Side-chain replacements in a minibinder against a heme NO-binding domain protein

The target was a heme NO-binding domain-containing protein from Bacteroidota.

Target sequence: MLYIKFNIQDSSKYQDFETLYEHMVKVRQPGFKFEDEEGPEFDWDGMTQAEVDKAVAKLSDFLDQAPEERRYIALIPAYVNEFLQSYLQKDNEKLGALGIQEVLSIFNYLEFDFEVDMDKLERINEHSGIVECSTGNYPFGGLERFLITLRAYSLTPTECFDGFNICEIEWTSNFEYNTTELPERTKTYLNRG

Starting binder sequence: SIDPEAYIDEAIELVEAGFTLAQAFEMVLDEISDPEDARLLINNFFENFPRIRREIYRRMGER

Every structure and binding outcome described here was predicted by computation, and none was measured.

1. The first variant carried A22G, in the binder's second helix, and computed binding went up relative to the starting design. Alanine had rested against target S60. With glycine, the binder's backbone formed hydrogen bonds to target S60 and D64. Binder F25 and E26 also settled against target S60, and binder R58 gained a salt bridge to target D113. Glycine usually costs a helix some stability, but removing the methyl group probably allowed a closer approach here. This variant became the current lead.

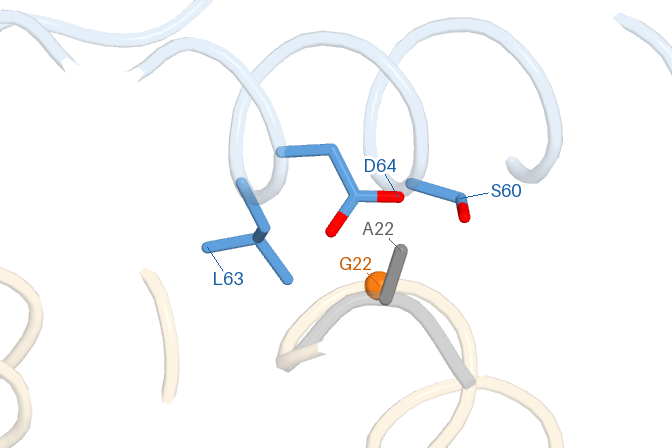
A22G is shown with the old side chain in gray, the new residue in orange, and target S60, L63 and D64 in blue. Each close-up shows one of several predicted models, with close polar atoms joined by dashes; the description keeps to bonds found in a majority of the models.

2. With F49A, in the binder's third helix, computed binding went up. The phenylalanine had touched target E37, F62 and L63, whereas alanine reached only F62. Binder F25 and F46 gained contacts with target V56 and E41, respectively. Meanwhile, binder R53 lost its hydrogen bonds to the backbone of target L63 and Q65, and binder M60 left target Q101. The ring may have been too bulky for its site despite its many neighbors. The current lead now carried A22G+F49A.

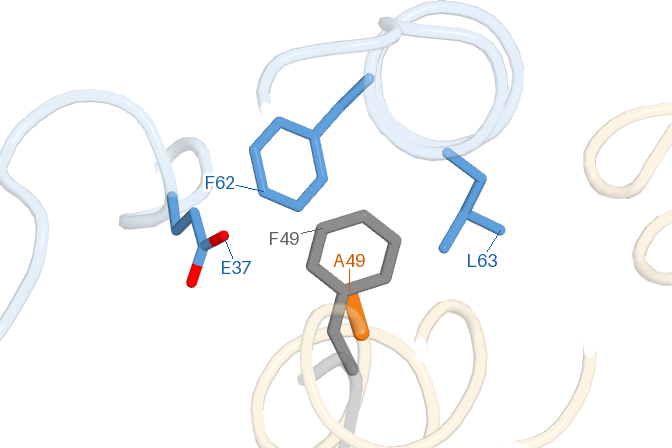
F49A is shown beside target E37, F62 and L63.

3. The replacement N43D, in the third helix, left computed binding about the same. Asparagine had only grazed target W44, while aspartate formed a hydrogen bond to it. A carboxylate is a good acceptor for the tryptophan NH, but the cost of drawing a charge away from water may have canceled the benefit. The current lead kept N43.

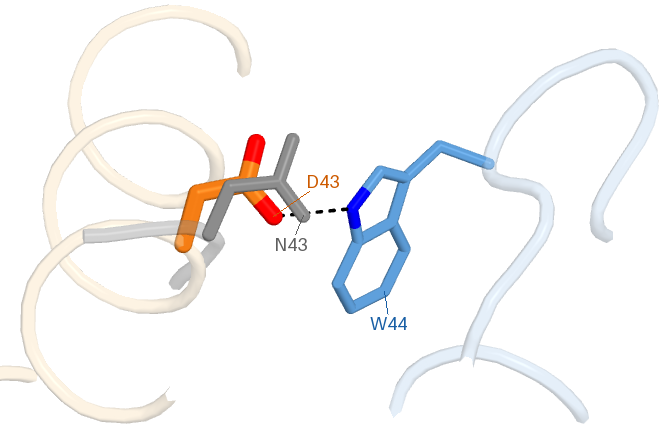
N43D is shown next to target W44.

4. Computed binding went down sharply with L21Q, in the second helix. Leucine had lain against target L63, with its backbone hydrogen-bonded to target D64. Glutamine still met L63, but the backbone bond disappeared. Binder F25 also lost its contact with target S60, and binder F46 lost target G39 and E41. A polar amide was probably a poor partner for the target's nonpolar leucine, and L21 was retained.

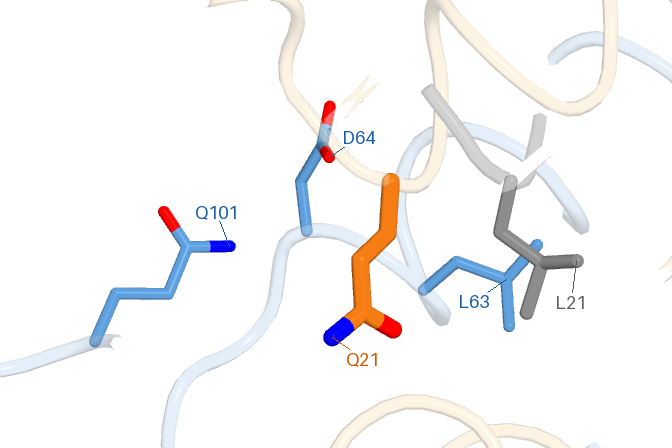
L21Q is shown with target L63, D64 and Q101.

5. M60L, near the end of the third helix, made little difference to computed binding. In the current lead, methionine had no consistent partner on the target, and leucine only brushed target Q101 and E102. Neither side chain appeared to contribute much at this edge of the interface. The replacement was not carried forward.

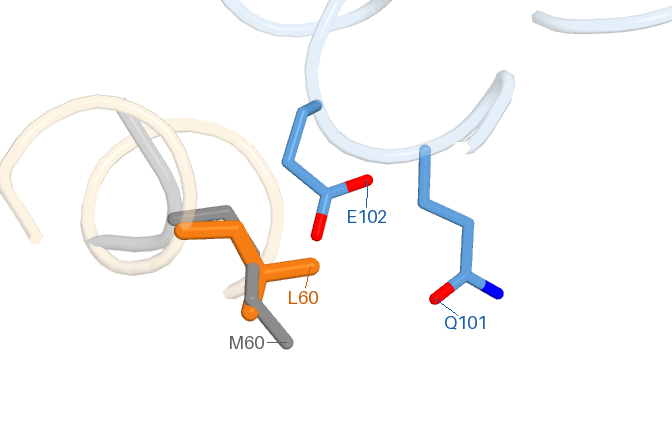
M60L is shown near target Q101 and E102.

6. For E26L, in the second helix, computed binding held roughly steady. Glutamate had both leaned on target S60 and formed a hydrogen bond to it. Leucine preserved the contact without the bond, which suggested that this bond was worth little on balance, as is common where water can take a partner's place. E26 stayed in the current lead.

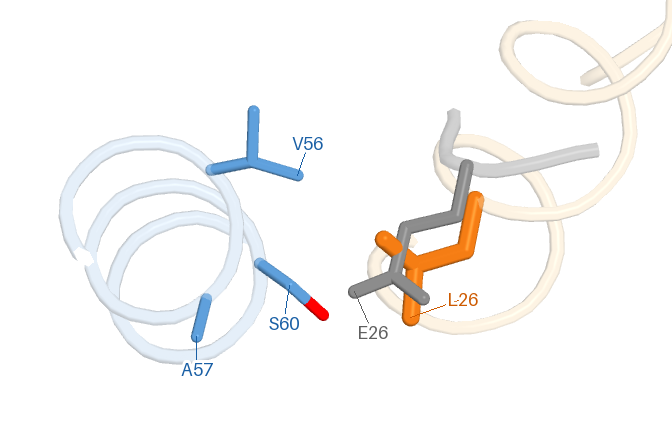
E26L is shown alongside target V56, A57 and S60.

7. F25I, in the second helix, sent computed binding far down. The phenylalanine ring had spanned target V56, L59, S60 and L63, a mostly nonpolar stretch along one face of a helix. Isoleucine reached only L59 and L63. Binder F45 picked up target L59, while binder F46 lost target E41. Coverage of the target helix shrank at position 25, although that alone did not establish the cause of so large a drop. The current lead was unchanged.

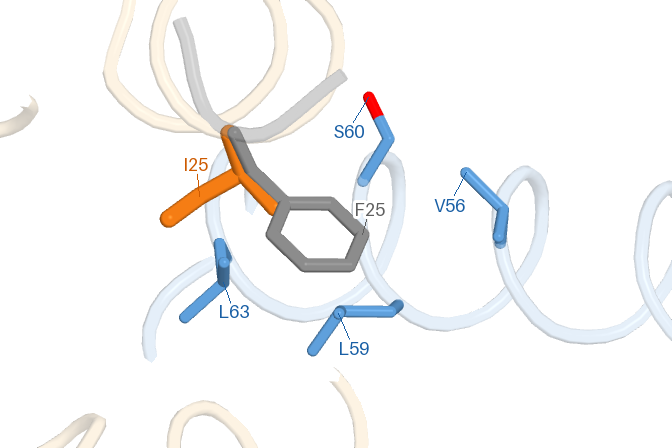
F25I is shown against target V56, L59, S60 and L63.

8. With F25W at the same position, computed binding went down steeply. Tryptophan kept the phenylalanine's contacts with target L59, S60 and L63 and added a hydrogen bond to S60, but it no longer met target V56. The larger ring may have fitted this surface awkwardly, at a cost that the new bond could not repay. The variant was set aside.

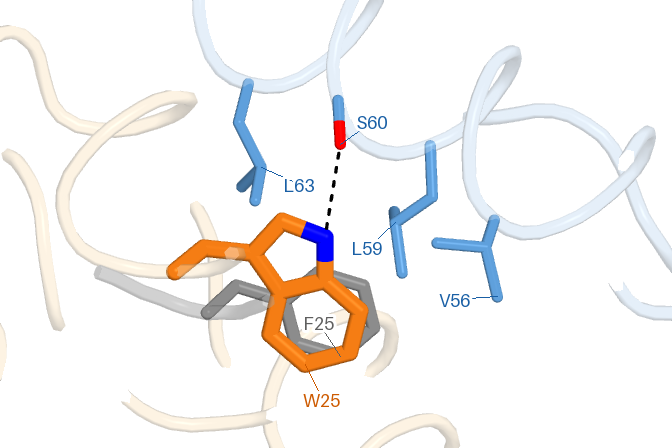
F25W is shown with target V56, L59, S60 and L63.

9. The variant F45W, in the third helix, brought computed binding down by a large margin. Both the old and the new ring made only glancing contact with target L59 and L63. Elsewhere, binder F25 lost its hold on target V56 and S60, while binder R54 gained a backbone hydrogen bond to target N108 and binder R58 came to rest against target D113. The added bulk may have shifted how the binder's helices sat on the target. F45 was kept.

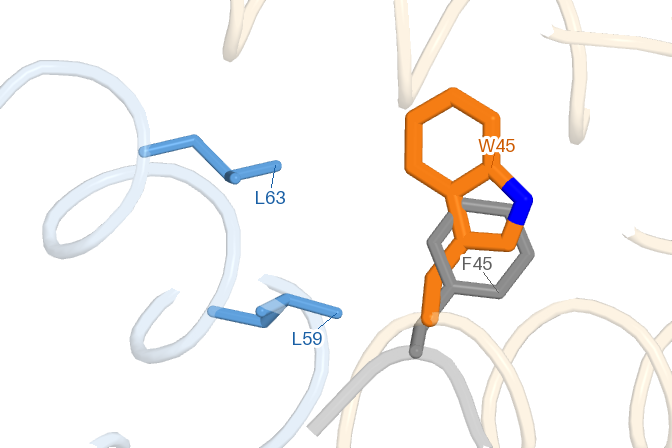
F45W is shown beside target L59 and L63.

10. Computed binding went far down with R53V, in the third helix. Arginine had run alongside target P67 and E68 and formed a salt bridge with E68. Valine, short and uncharged, kept only a simple contact with E68. The salt bridge from binder R58 to target D113 vanished too, as did the contacts of binder F46 with target E41 and binder A49 with target F62. A long, positive side chain probably suited this acidic region better, and the current lead kept its arginine.

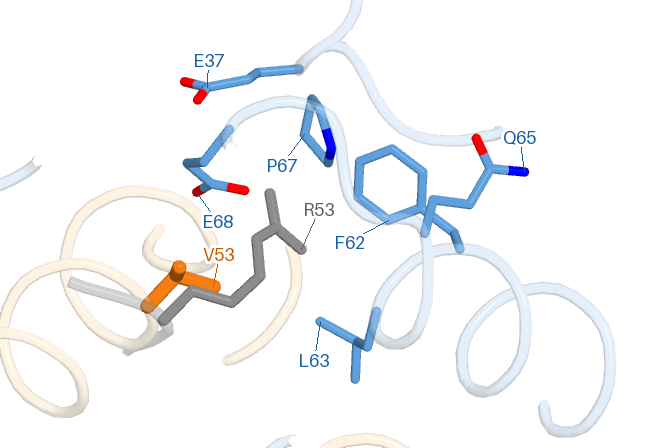
R53V is shown among target E37, F62, L63, Q65, P67 and E68.

11. After F25V, in the second helix, computed binding was essentially unchanged. Valine touched target L59 and L63 and gave up the ring's contacts with V56 and S60, just as isoleucine had. Binder F46 moved from target G39 and E41 to K58 and F62, binder F45 gained target L59, and binder G61 lost its backbone hydrogen bond to target R145. This rearrangement may have compensated, but the contacts did not clearly explain why valine was tolerated and isoleucine was not. F25 remained in the current lead.

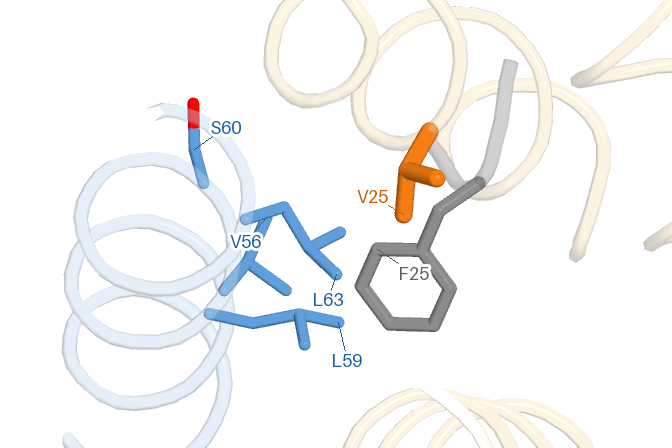
F25V is shown facing target V56, L59, S60 and L63.

12. R54K, in the third helix, drove computed binding sharply down. Arginine had lain against target N108 and F112, and lysine held only F112. Since both residues are positive, charge alone seemed insufficient here. Arginine's longer reach and flat guanidinium group, which sits well against amides and aromatic rings, probably mattered. Lysine was not adopted.

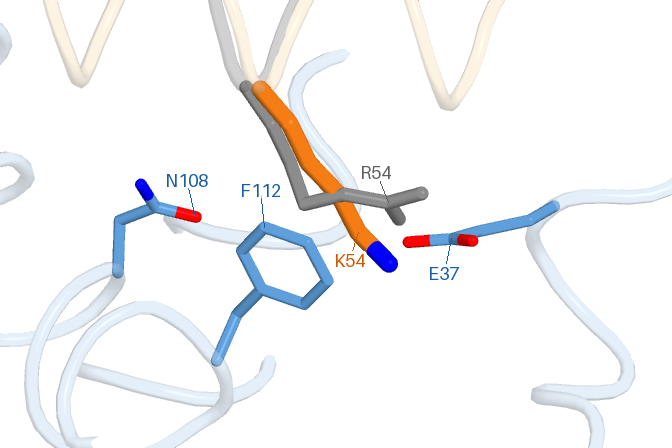
R54K is shown with target E37, N108 and F112.

13. When the replacement was R54I, computed binding went down heavily. Isoleucine lost the arginine's contact with target F112 and only skimmed target N108. Binder F46, P50 and R53 also parted from target E41, E37 and P67, respectively. Together with the lysine variant, this suggested that the site favored the particular length and shape of arginine. The current lead kept R54.

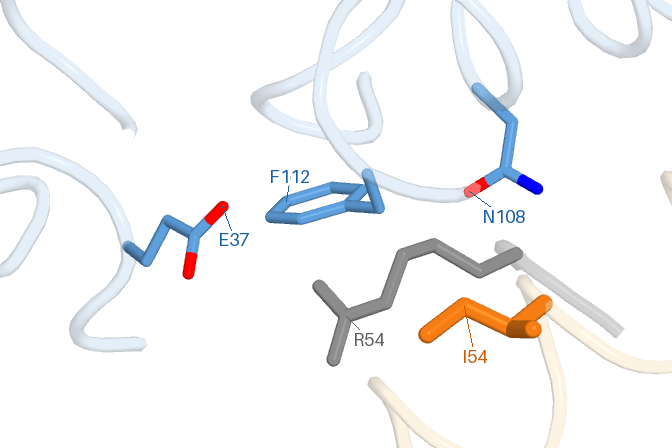
R54I is shown near target E37, N108 and F112.

14. With the charge reversal R53E, computed binding went down. The arginine's salt bridge to target E68 gave way to a negative charge close to target E37 and E68. Glutamate did fit against target A66, P67 and E68, and it formed hydrogen bonds to the backbone of target E68 and E69. However, binder Y57 and G61 lost their hydrogen bonds to target E68 and R145, respectively. Repulsion probably contributed to the decline, while the new backbone bonds may explain why it was milder than with valine. The replacement was dropped.

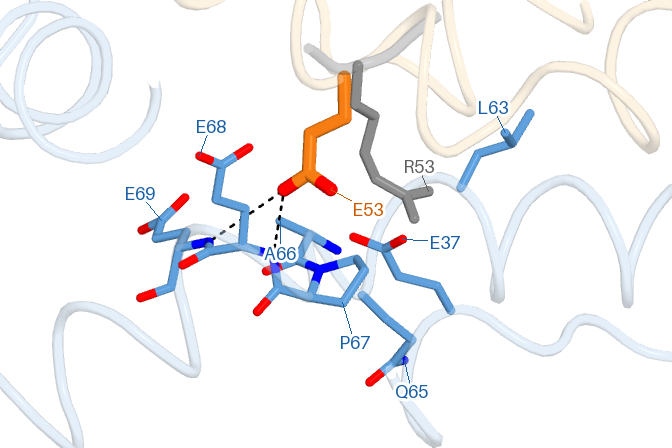
R53E is shown among target E37, L63, Q65, A66, P67, E68 and E69.

15. F46A, in the third helix, moved computed binding up. Phenylalanine had contacted target G39, P40 and E41 as well as L59, and alanine kept only L59. Binder I42 gained target F42, binder M60 regained target Q101, and binder R53 formed a hydrogen bond to the backbone of target F62. In exchange, target E68 lost its salt bridge with binder R53 and its hydrogen bond with binder Y57, and target D64 lost its bond to the backbone of binder L21. Removing the ring may have eased crowding against the target loop, though these mixed changes left the cause uncertain. F46A joined the current lead.

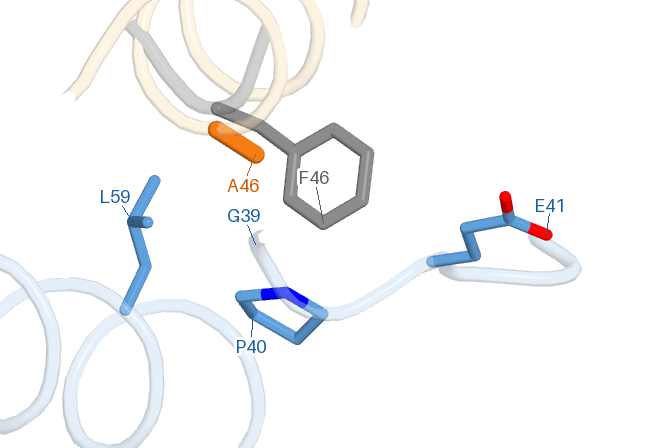
F46A is shown beside target G39, P40, E41 and L59.

The best design overall was A22G+F46A+F49A. Its computed binding was far above that of the start, and its interface was predicted with confidence.

Final binder sequence: SIDPEAYIDEAIELVEAGFTLGQAFEMVLDEISDPEDARLLINNFAENAPRIRREIYRRMGER

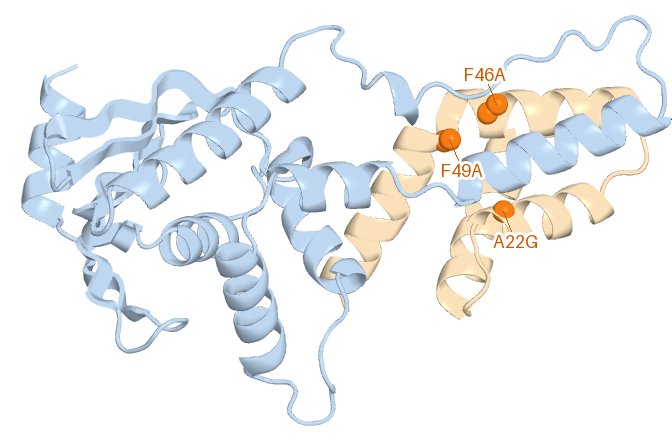
The whole final complex is shown with the target in pale blue, the binder in pale orange, and the replacements A22G+F46A+F49A as orange spheres.

Against this target, the predictions favored small binder residues at three positions: glycine at 22, facing target S60 and D64, and alanine at 46 and 49, facing target L59 and F62. Around them, they favored nonpolar side chains on the target helix from V56 to L63, with leucine at binder position 21 and phenylalanine at 25 and 45, although valine did about as well at 25. Arginine was preferred at binder position 53, beside target P67 and E68, and at 54, against target F112. Binder I42 and Y57 also made broad contact but were never varied, while positions 26, 43 and 60 each tolerated the replacement tried. The choices to avoid in the binder, as judged by computed binding, were glutamine at 21, isoleucine at 25, tryptophan at 25 or 45, valine or glutamate at 53, and lysine or isoleucine at 54.